Biochemist: The target is a putative nucleotidyltransferase from Sphingomonas, possibly just one domain of it. Where does the binder sit?

Structural biologist: Across a helical stretch from target Phe67 to Val82, the neighbouring strand from His88 to Pro92, and nearby Leu87, Asp53 and Asp55. Every structure and outcome here is a computed prediction, with no binding measured.

Biochemist: The target sequence is: MDRRDKDNAAKVASGKSWRDELAQLALNLRRAVPGGARVLLHGSAVHGVDPGDVDLAIIVQDGTDRFEAVRTMAGLLADRSVATGVLHTCFPIEASSCSSAVSQYVRNVLLDGREL

The starting nanobody, numbered sequentially rather than by an antibody scheme, is: EVQLQASGGGLVQPGGSLRLSCAASGITFWLYIMSWYRQAPGKQREVVATITSGGTAEYQDSVEGRFTISRDMAKNTVYLQMNSLKPEDTAVYFCNAVSVLFRRLNYWGQGTQVTVSS

This is the structural model for those sequences.
Amino acid sequence: MDRRDKDNAAKVASGKSWRDELAQLALNLRRAVPGGARVLLHGSAVHGVDPGDVDLAIIVQDGTDRFEAVRTMAGLLADRSVATGVLHTCFPIEASSCSSAVSQYVRNVLLDGREL
Amino acid sequence: EVQLQASGGGLVQPGGSLRLSCAASGITFWLYIMSWYRQAPGKQREVVATITSGGTAEYQDSVEGRFTISRDMAKNTVYLQMNSLKPEDTAVYFCNAVSVLFRRLNYWGQGTQVTVSS
Repeated sequence: MDRRDKDNAAKVASGKSWRDELAQLALNLRRAVPGGARVLLHGSAVHGVDPGDVDLAIIVQDGTDRFEAVRTMAGLLADRSVATGVLHTCFPIEASSCSSAVSQYVRNVLLDGREL
Repeated sequence: EVQLQASGGGLVQPGGSLRLSCAASGITFWLYIMSWYRQAPGKQREVVATITSGGTAEYQDSVEGRFTISRDMAKNTVYLQMNSLKPEDTAVYFCNAVSVLFRRLNYWGQGTQVTVSS
């Protein structure tokens, strides 16, 4: 039984290329936000086996003028989503929210998320 | 209240054309990816065409070259121009809006019937 034929098709299509493209998306999202940012993958895709939606969070500096950054980020996420057929979403979080217990969503992202 | 109102369906002969419209209200239009889906009797709903706010479009293989999705940001409206229609394009067509930033929100419009028959 030729294991290579089966493994190559599955791995190339779903795993390796997807992770490289996700890392590039994260880099582009960080570059769109002035003052630096951190991008985290969260939700079921964290384990690298979920073919469903890609859920991201981006931690931005408090008080960042985000209007143009938001437009750029929306464009990047939408283009990636259309190109892959898999929805890519991102939720902006202010850095001060990471040091407080204000939101269960933020706590879950920080506990379960993987920085990209 | 969010509303996606699809219209423009009808009965047309093979080789004919139709233009579907979907007027969106209650959303910040540029935050959403807009799509047309279709569902034929007894089949699962499938994506036909998708467009970003920047104008990037993708199509199902079976309609590429025949269908064109577009959006008018001033009118908050997305269109599907359907040319060279075939009987297999017969379906109810649905407009969909999904957000990519902030909260994930996903909205569906009412369907509009397209029938391609001699």

Each variant is compared with the template, our best design so far. Would E58M disrupt binding?

Structural biologist: Yes, predicted binding is badly disrupted. Binder Glu58, in CDR2, rests against target Val82, but with methionine the model cannot place the nanobody reliably. Methionine ought to suit a valine neighbour, so that contact doesn't explain the loss.

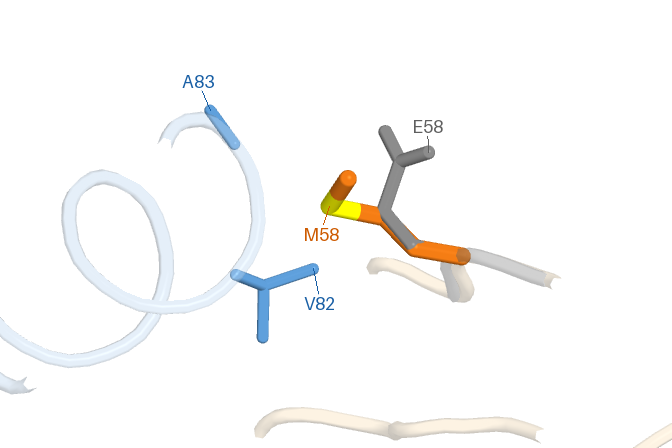
E58M laid onto the template's pose near target Val82 and Ala83, with the old side chain gray, the new one orange and target residues blue. These views use one predicted model apiece and draw its polar contacts as dashes; the text follows the consensus of the predictions, so the two can differ.

Biochemist: Is the effect of V100N with R104K positive, negative or null?

Structural biologist: Strongly negative in the prediction, with no dependable pose. Both sit in CDR3. Binder Val100 lies against target Ala74 and Leu77 and shares a backbone hydrogen bond with Cys90, while binder Arg104 forms salt bridges to target Asp53 and Asp55. Lysine keeps the charge, so I suspect the polar asparagine, but this pair can't separate them.

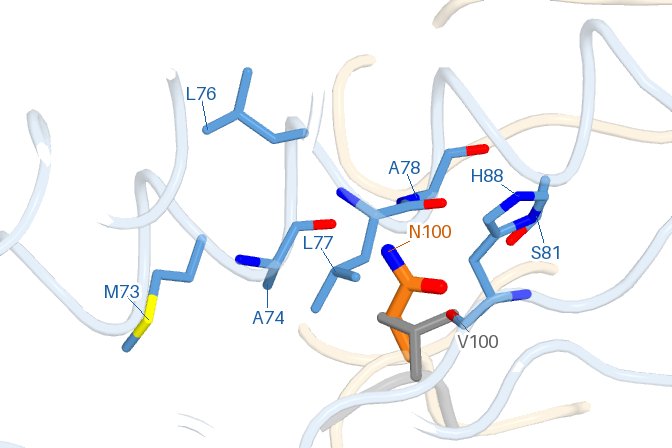
V100N from the double variant, laid onto the template's pose near target Ala74, Leu77 and Ala78.

Biochemist: Should V100N alone go into the affinity-maturation round?

Structural biologist: No, it is predicted to undermine binding severely, so it suffices to lose the pose. Asparagine probably buries an amide against nonpolar target Ala74 and Leu77, which could also unsettle the backbone pairing with Cys90.

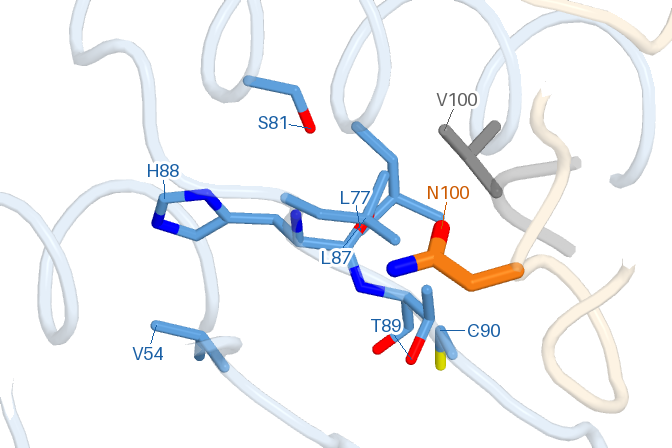
V100N alone, laid onto the template's pose near target Leu77, His88 and Cys90.

Biochemist: Will R104L let the binder engage more strongly?

Structural biologist: No, far less strongly, as modelled. Binder Arg104 touches target Leu87 and Thr89 besides pairing with the aspartates; the leucine variant finds no convincing position. Leucine offers hydrocarbon but no charge, suggesting the salt bridges matter.

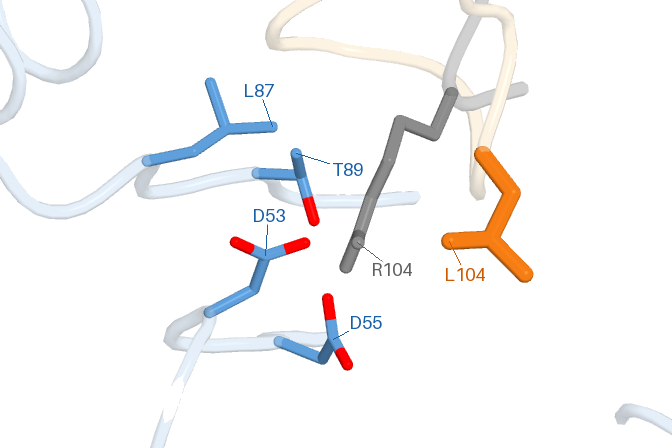
R104L beside target Asp53, Asp55, Leu87 and Thr89.

Biochemist: I'm tempted to drop S99T. Would that mean missing a better binder?

Structural biologist: No, drop it; predicted binding declines steeply and the pose becomes uncertain. Binder Ser99 only grazes target Thr89, so contacts don't account for this. Threonine's branch near the backbone might distort CDR3, but that is conjecture.

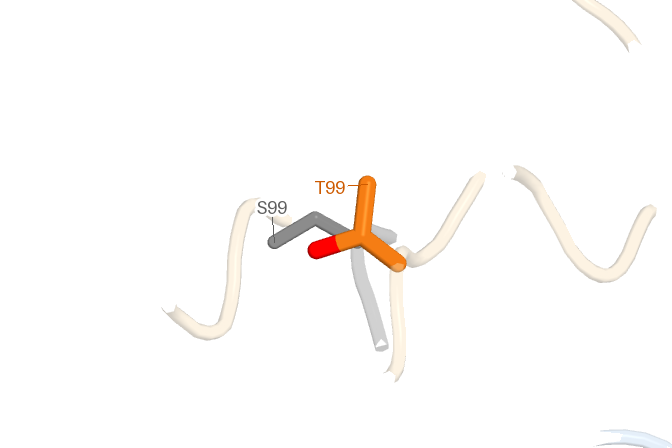
S99T, with no target residue close enough to be drawn.

Biochemist: I'm thinking about R103K. Worth it?

Structural biologist: Not for binding; little change is expected. Either side chain at this CDR3 position just brushes target Phe91, and the charge is conserved. We keep Arg103.

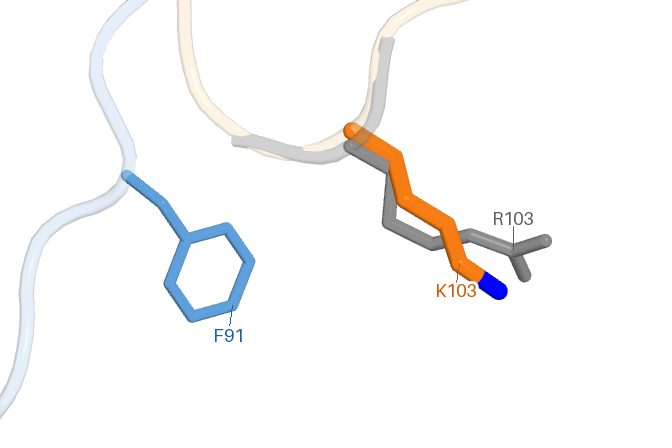
R103K beside target Phe91.

Biochemist: Would L101I disrupt binding?

Structural biologist: No, predicted binding looks undisturbed. Binder Leu101, in CDR3, nestles among target Val70, Met73, Cys90 and Pro92. Isoleucine trades Cys90 for Leu77, while binder Trp30 exchanges target Ala74 for Phe67. It looks like an even swap within a hydrophobic patch, and the template stays.

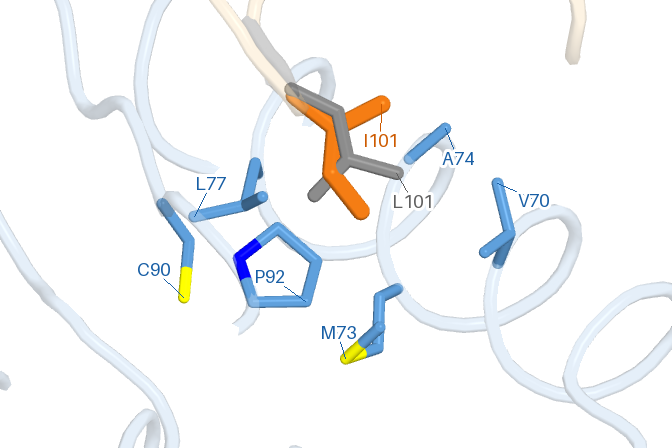
L101I among target Val70, Met73, Leu77, Cys90 and Pro92.

Biochemist: Is I33K positive, negative or null for affinity?

Structural biologist: Heavily negative, by prediction. Binder Ile33, in CDR1, covers target Ala78, and with lysine no clear binding mode emerges. An alanine offers nothing to offset a buried charge, which may be the trouble.

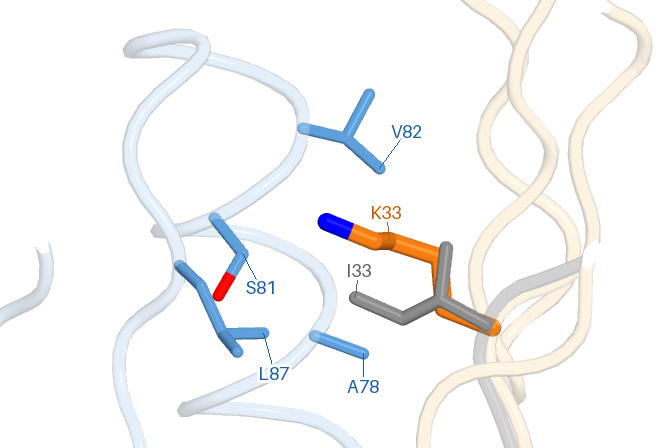
I33K laid onto the template's pose near target Ala78, Ser81, Val82 and Leu87.

Biochemist: Should W30F go into the maturation round?

Structural biologist: Yes, it boosts predicted binding and becomes the template. In CDR1, phenylalanine leans on the same target residues as tryptophan: Val70, Arg71 and Ala74. The contacts don't explain the gain, though the smaller ring may settle more easily against the helix.

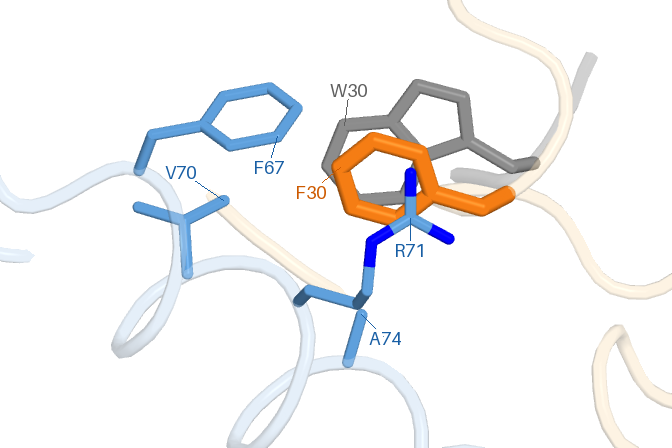
W30F against target Phe67, Val70, Arg71 and Ala74.

Biochemist: Will S99R with L101R strengthen engagement?

Structural biologist: No, modelled binding is much weaker, without a trustworthy pose. Binder Ser99 merely skims target Leu87 and Thr89, whereas Leu101 occupies the patch around target Val70 and Met73. A charge in that greasy patch is the likelier problem, although both mutations came together.

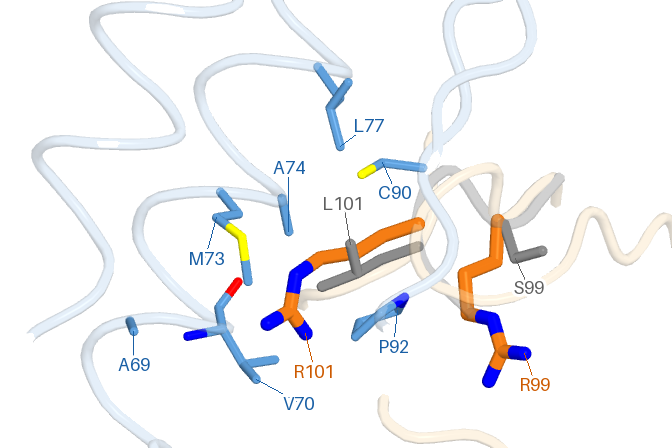
L101R and S99R laid onto the template's pose, with target Val70, Met73, Cys90 and Pro92.

Biochemist: If I drop I33M with R104S, do I miss a better binder?

Structural biologist: No, predicted binding falls sharply and the placement is unreliable. Methionine changes the shape facing target Ala78, and serine cannot keep the salt bridge to target Asp53. Losing that charge fits the R104L result, but methionine's share is unknown.

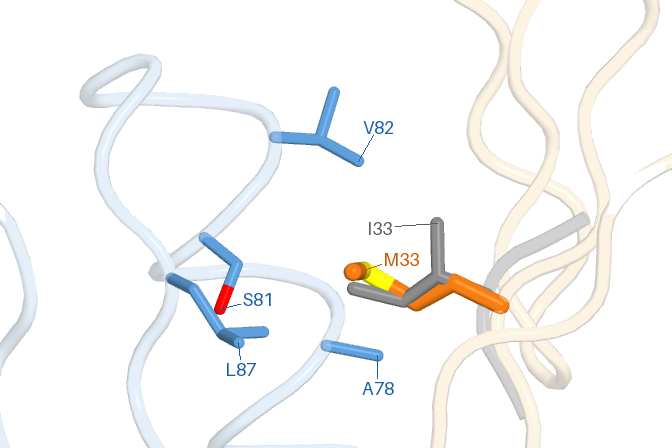
I33M from the double variant, near target Ala78, Ser81, Val82 and Leu87.

Biochemist: Is I33D with F102L worth trying?

Structural biologist: Probably not; a large drop in binding is predicted, with no settled pose. Aspartate brings a charge to target Ala78. Binder Phe102, in CDR3, lies against target Val70 and Pro92 and bonds backbone to backbone with Cys90; leucine lacks its flat ring. Either mutation could be responsible.

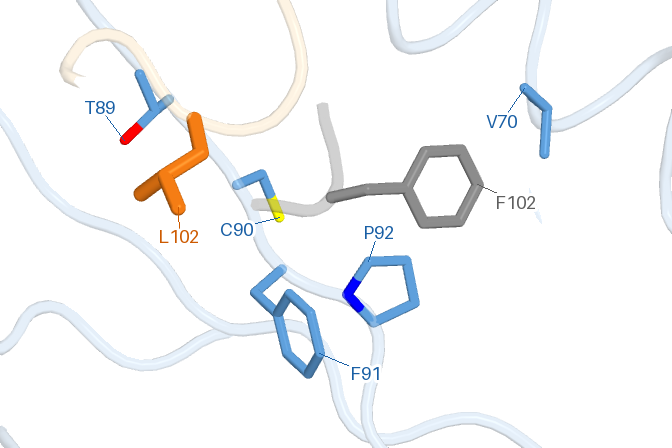
F102L from the double variant, laid onto the template's pose near target Val70, Cys90, Phe91 and Pro92.

Biochemist: Would T50V disrupt binding?

Structural biologist: Yes, severely in the model, which no longer docks it convincingly. Binder Thr50, in CDR2, hardly reaches target Val82, so the interface gives no explanation. Valine is similar in shape; perhaps the hydroxyl supports the nanobody's own structure.

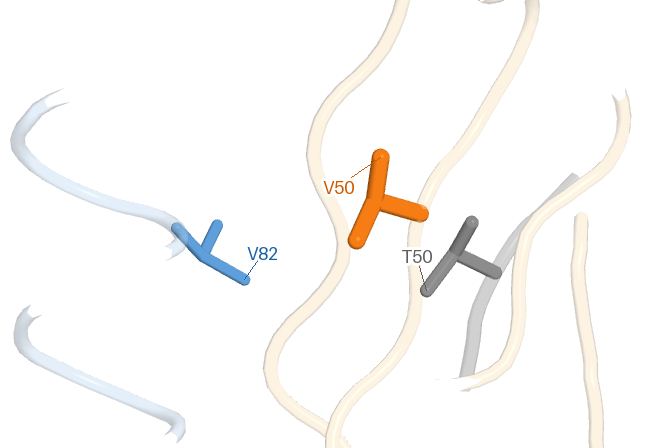
T50V beside target Val82.

Biochemist: Is L101M positive, negative or null?

Structural biologist: Positive, the prediction says, and it joins W30F in the template. Methionine retains leucine's contacts with target Val70, Met73, Cys90 and Pro92 and adds Ala74 and Leu77. Its flexible, unbranched chain seems to fill the patch more fully than leucine or isoleucine.

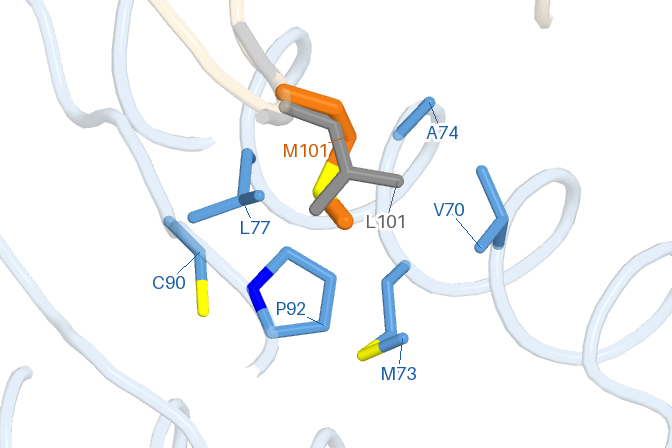
L101M among target Val70, Met73, Ala74, Leu77, Cys90 and Pro92.

Biochemist: Should E58K with R104K go into the round?

Structural biologist: Yes, predicted binding improves, and both enter the template. Binder Lys58 rests on target Val82, which Glu58 by now only grazed. Binder Lys104 preserves the salt bridges to target Asp53 and Asp55, and touches Thr89 where arginine touched Leu87. Neither mutation can take the credit alone. Given E58M, position 58 may need a charged tip rather than simply more hydrocarbon.

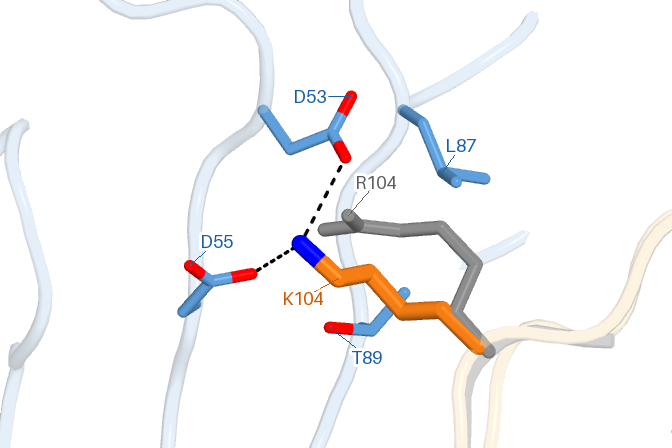
R104K from the double variant, beside target Asp53, Asp55, Leu87 and Thr89.

Biochemist: Will F102Y let the binder engage more strongly?

Structural biologist: No, about as strongly, as computed. Tyrosine keeps the contacts with target Val70 and Pro92 and the backbone bond to Cys90. Its hydroxyl apparently adds nothing, so Phe102 stays.

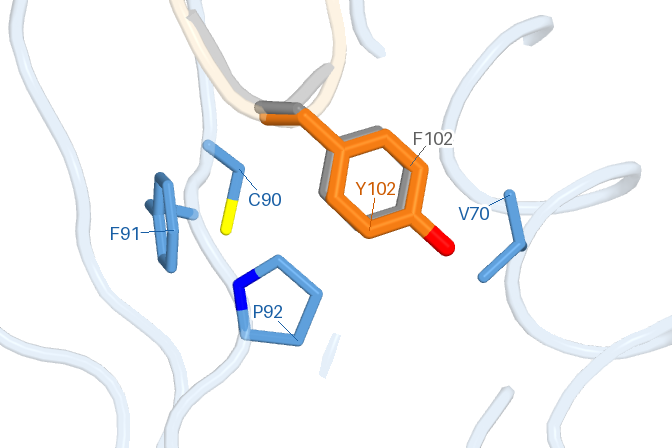
F102Y beside target Val70, Cys90, Phe91 and Pro92.

Biochemist: I'm tempted to drop S99R on its own. Would I miss anything?

Structural biologist: No, it is predicted to bind about the same, so Ser99 stays. Serine skims target Leu87 and Thr89; arginine skims only Thr89. Size alone therefore seems not to explain threonine's effect, and L101R looks more suspect in the earlier pair, though the template has since changed.

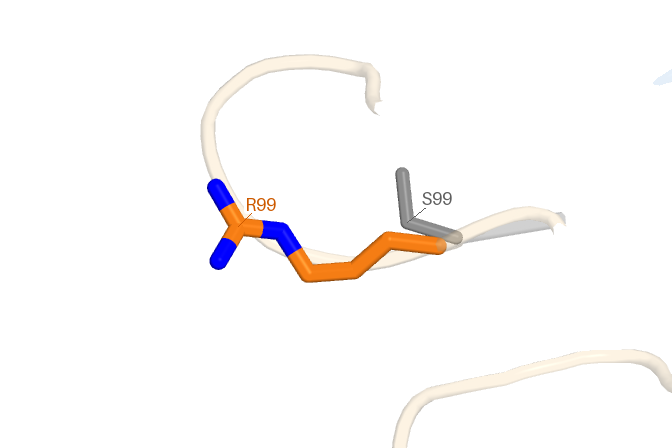
S99R, with no target residue close enough to be drawn.

Biochemist: Which design comes out best?

Structural biologist: The one carrying W30F, E58K, L101M and R104K. It has a confidently modelled interface and is predicted to bind far better than the start. Its sequence is: EVQLQASGGGLVQPGGSLRLSCAASGITFFLYIMSWYRQAPGKQREVVATITSGGTAKYQDSVEGRFTISRDMAKNTVYLQMNSLKPEDTAVYFCNAVSVMFRKLNYWGQGTQVTVSS

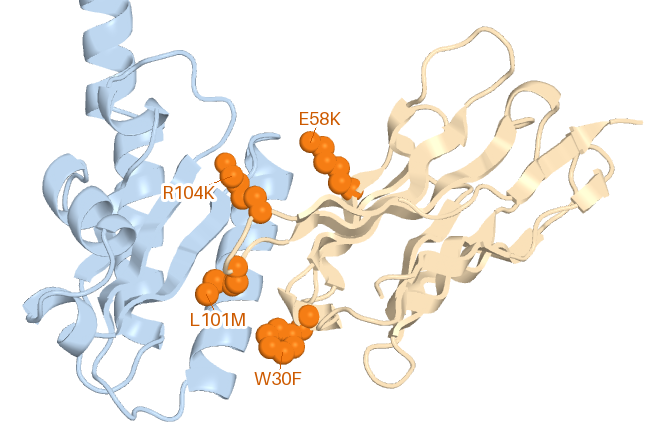
The final complex, target pale blue and binder pale orange, with side chains that differ from the start as orange spheres.

Biochemist: So what does this target want from a binder?

Structural biologist: The predictions favor a hydrophobic CDR3 tip between the target's helix and strand: valine at binder position 100, methionine at 101 and an aromatic ring at 102, with the backbones of 100 and 102 bonded to target Cys90. They favor a positive charge at 104 facing target Asp53 and Asp55. Along the helix, they prefer phenylalanine to tryptophan at 30, and isoleucine at 33 over target Ala78. In the final model, binder Lys58 meets target Val82, binder Thr52 and Thr56 hydrogen-bond to target Asp79, and binder Val98 touches target Leu87.

They argue against asparagine at 100, charge at 33 and probably 101, an uncharged 104 and methionine at 58. Even S99T and T50V, mild changes at the interface's edge, are predicted to be costly.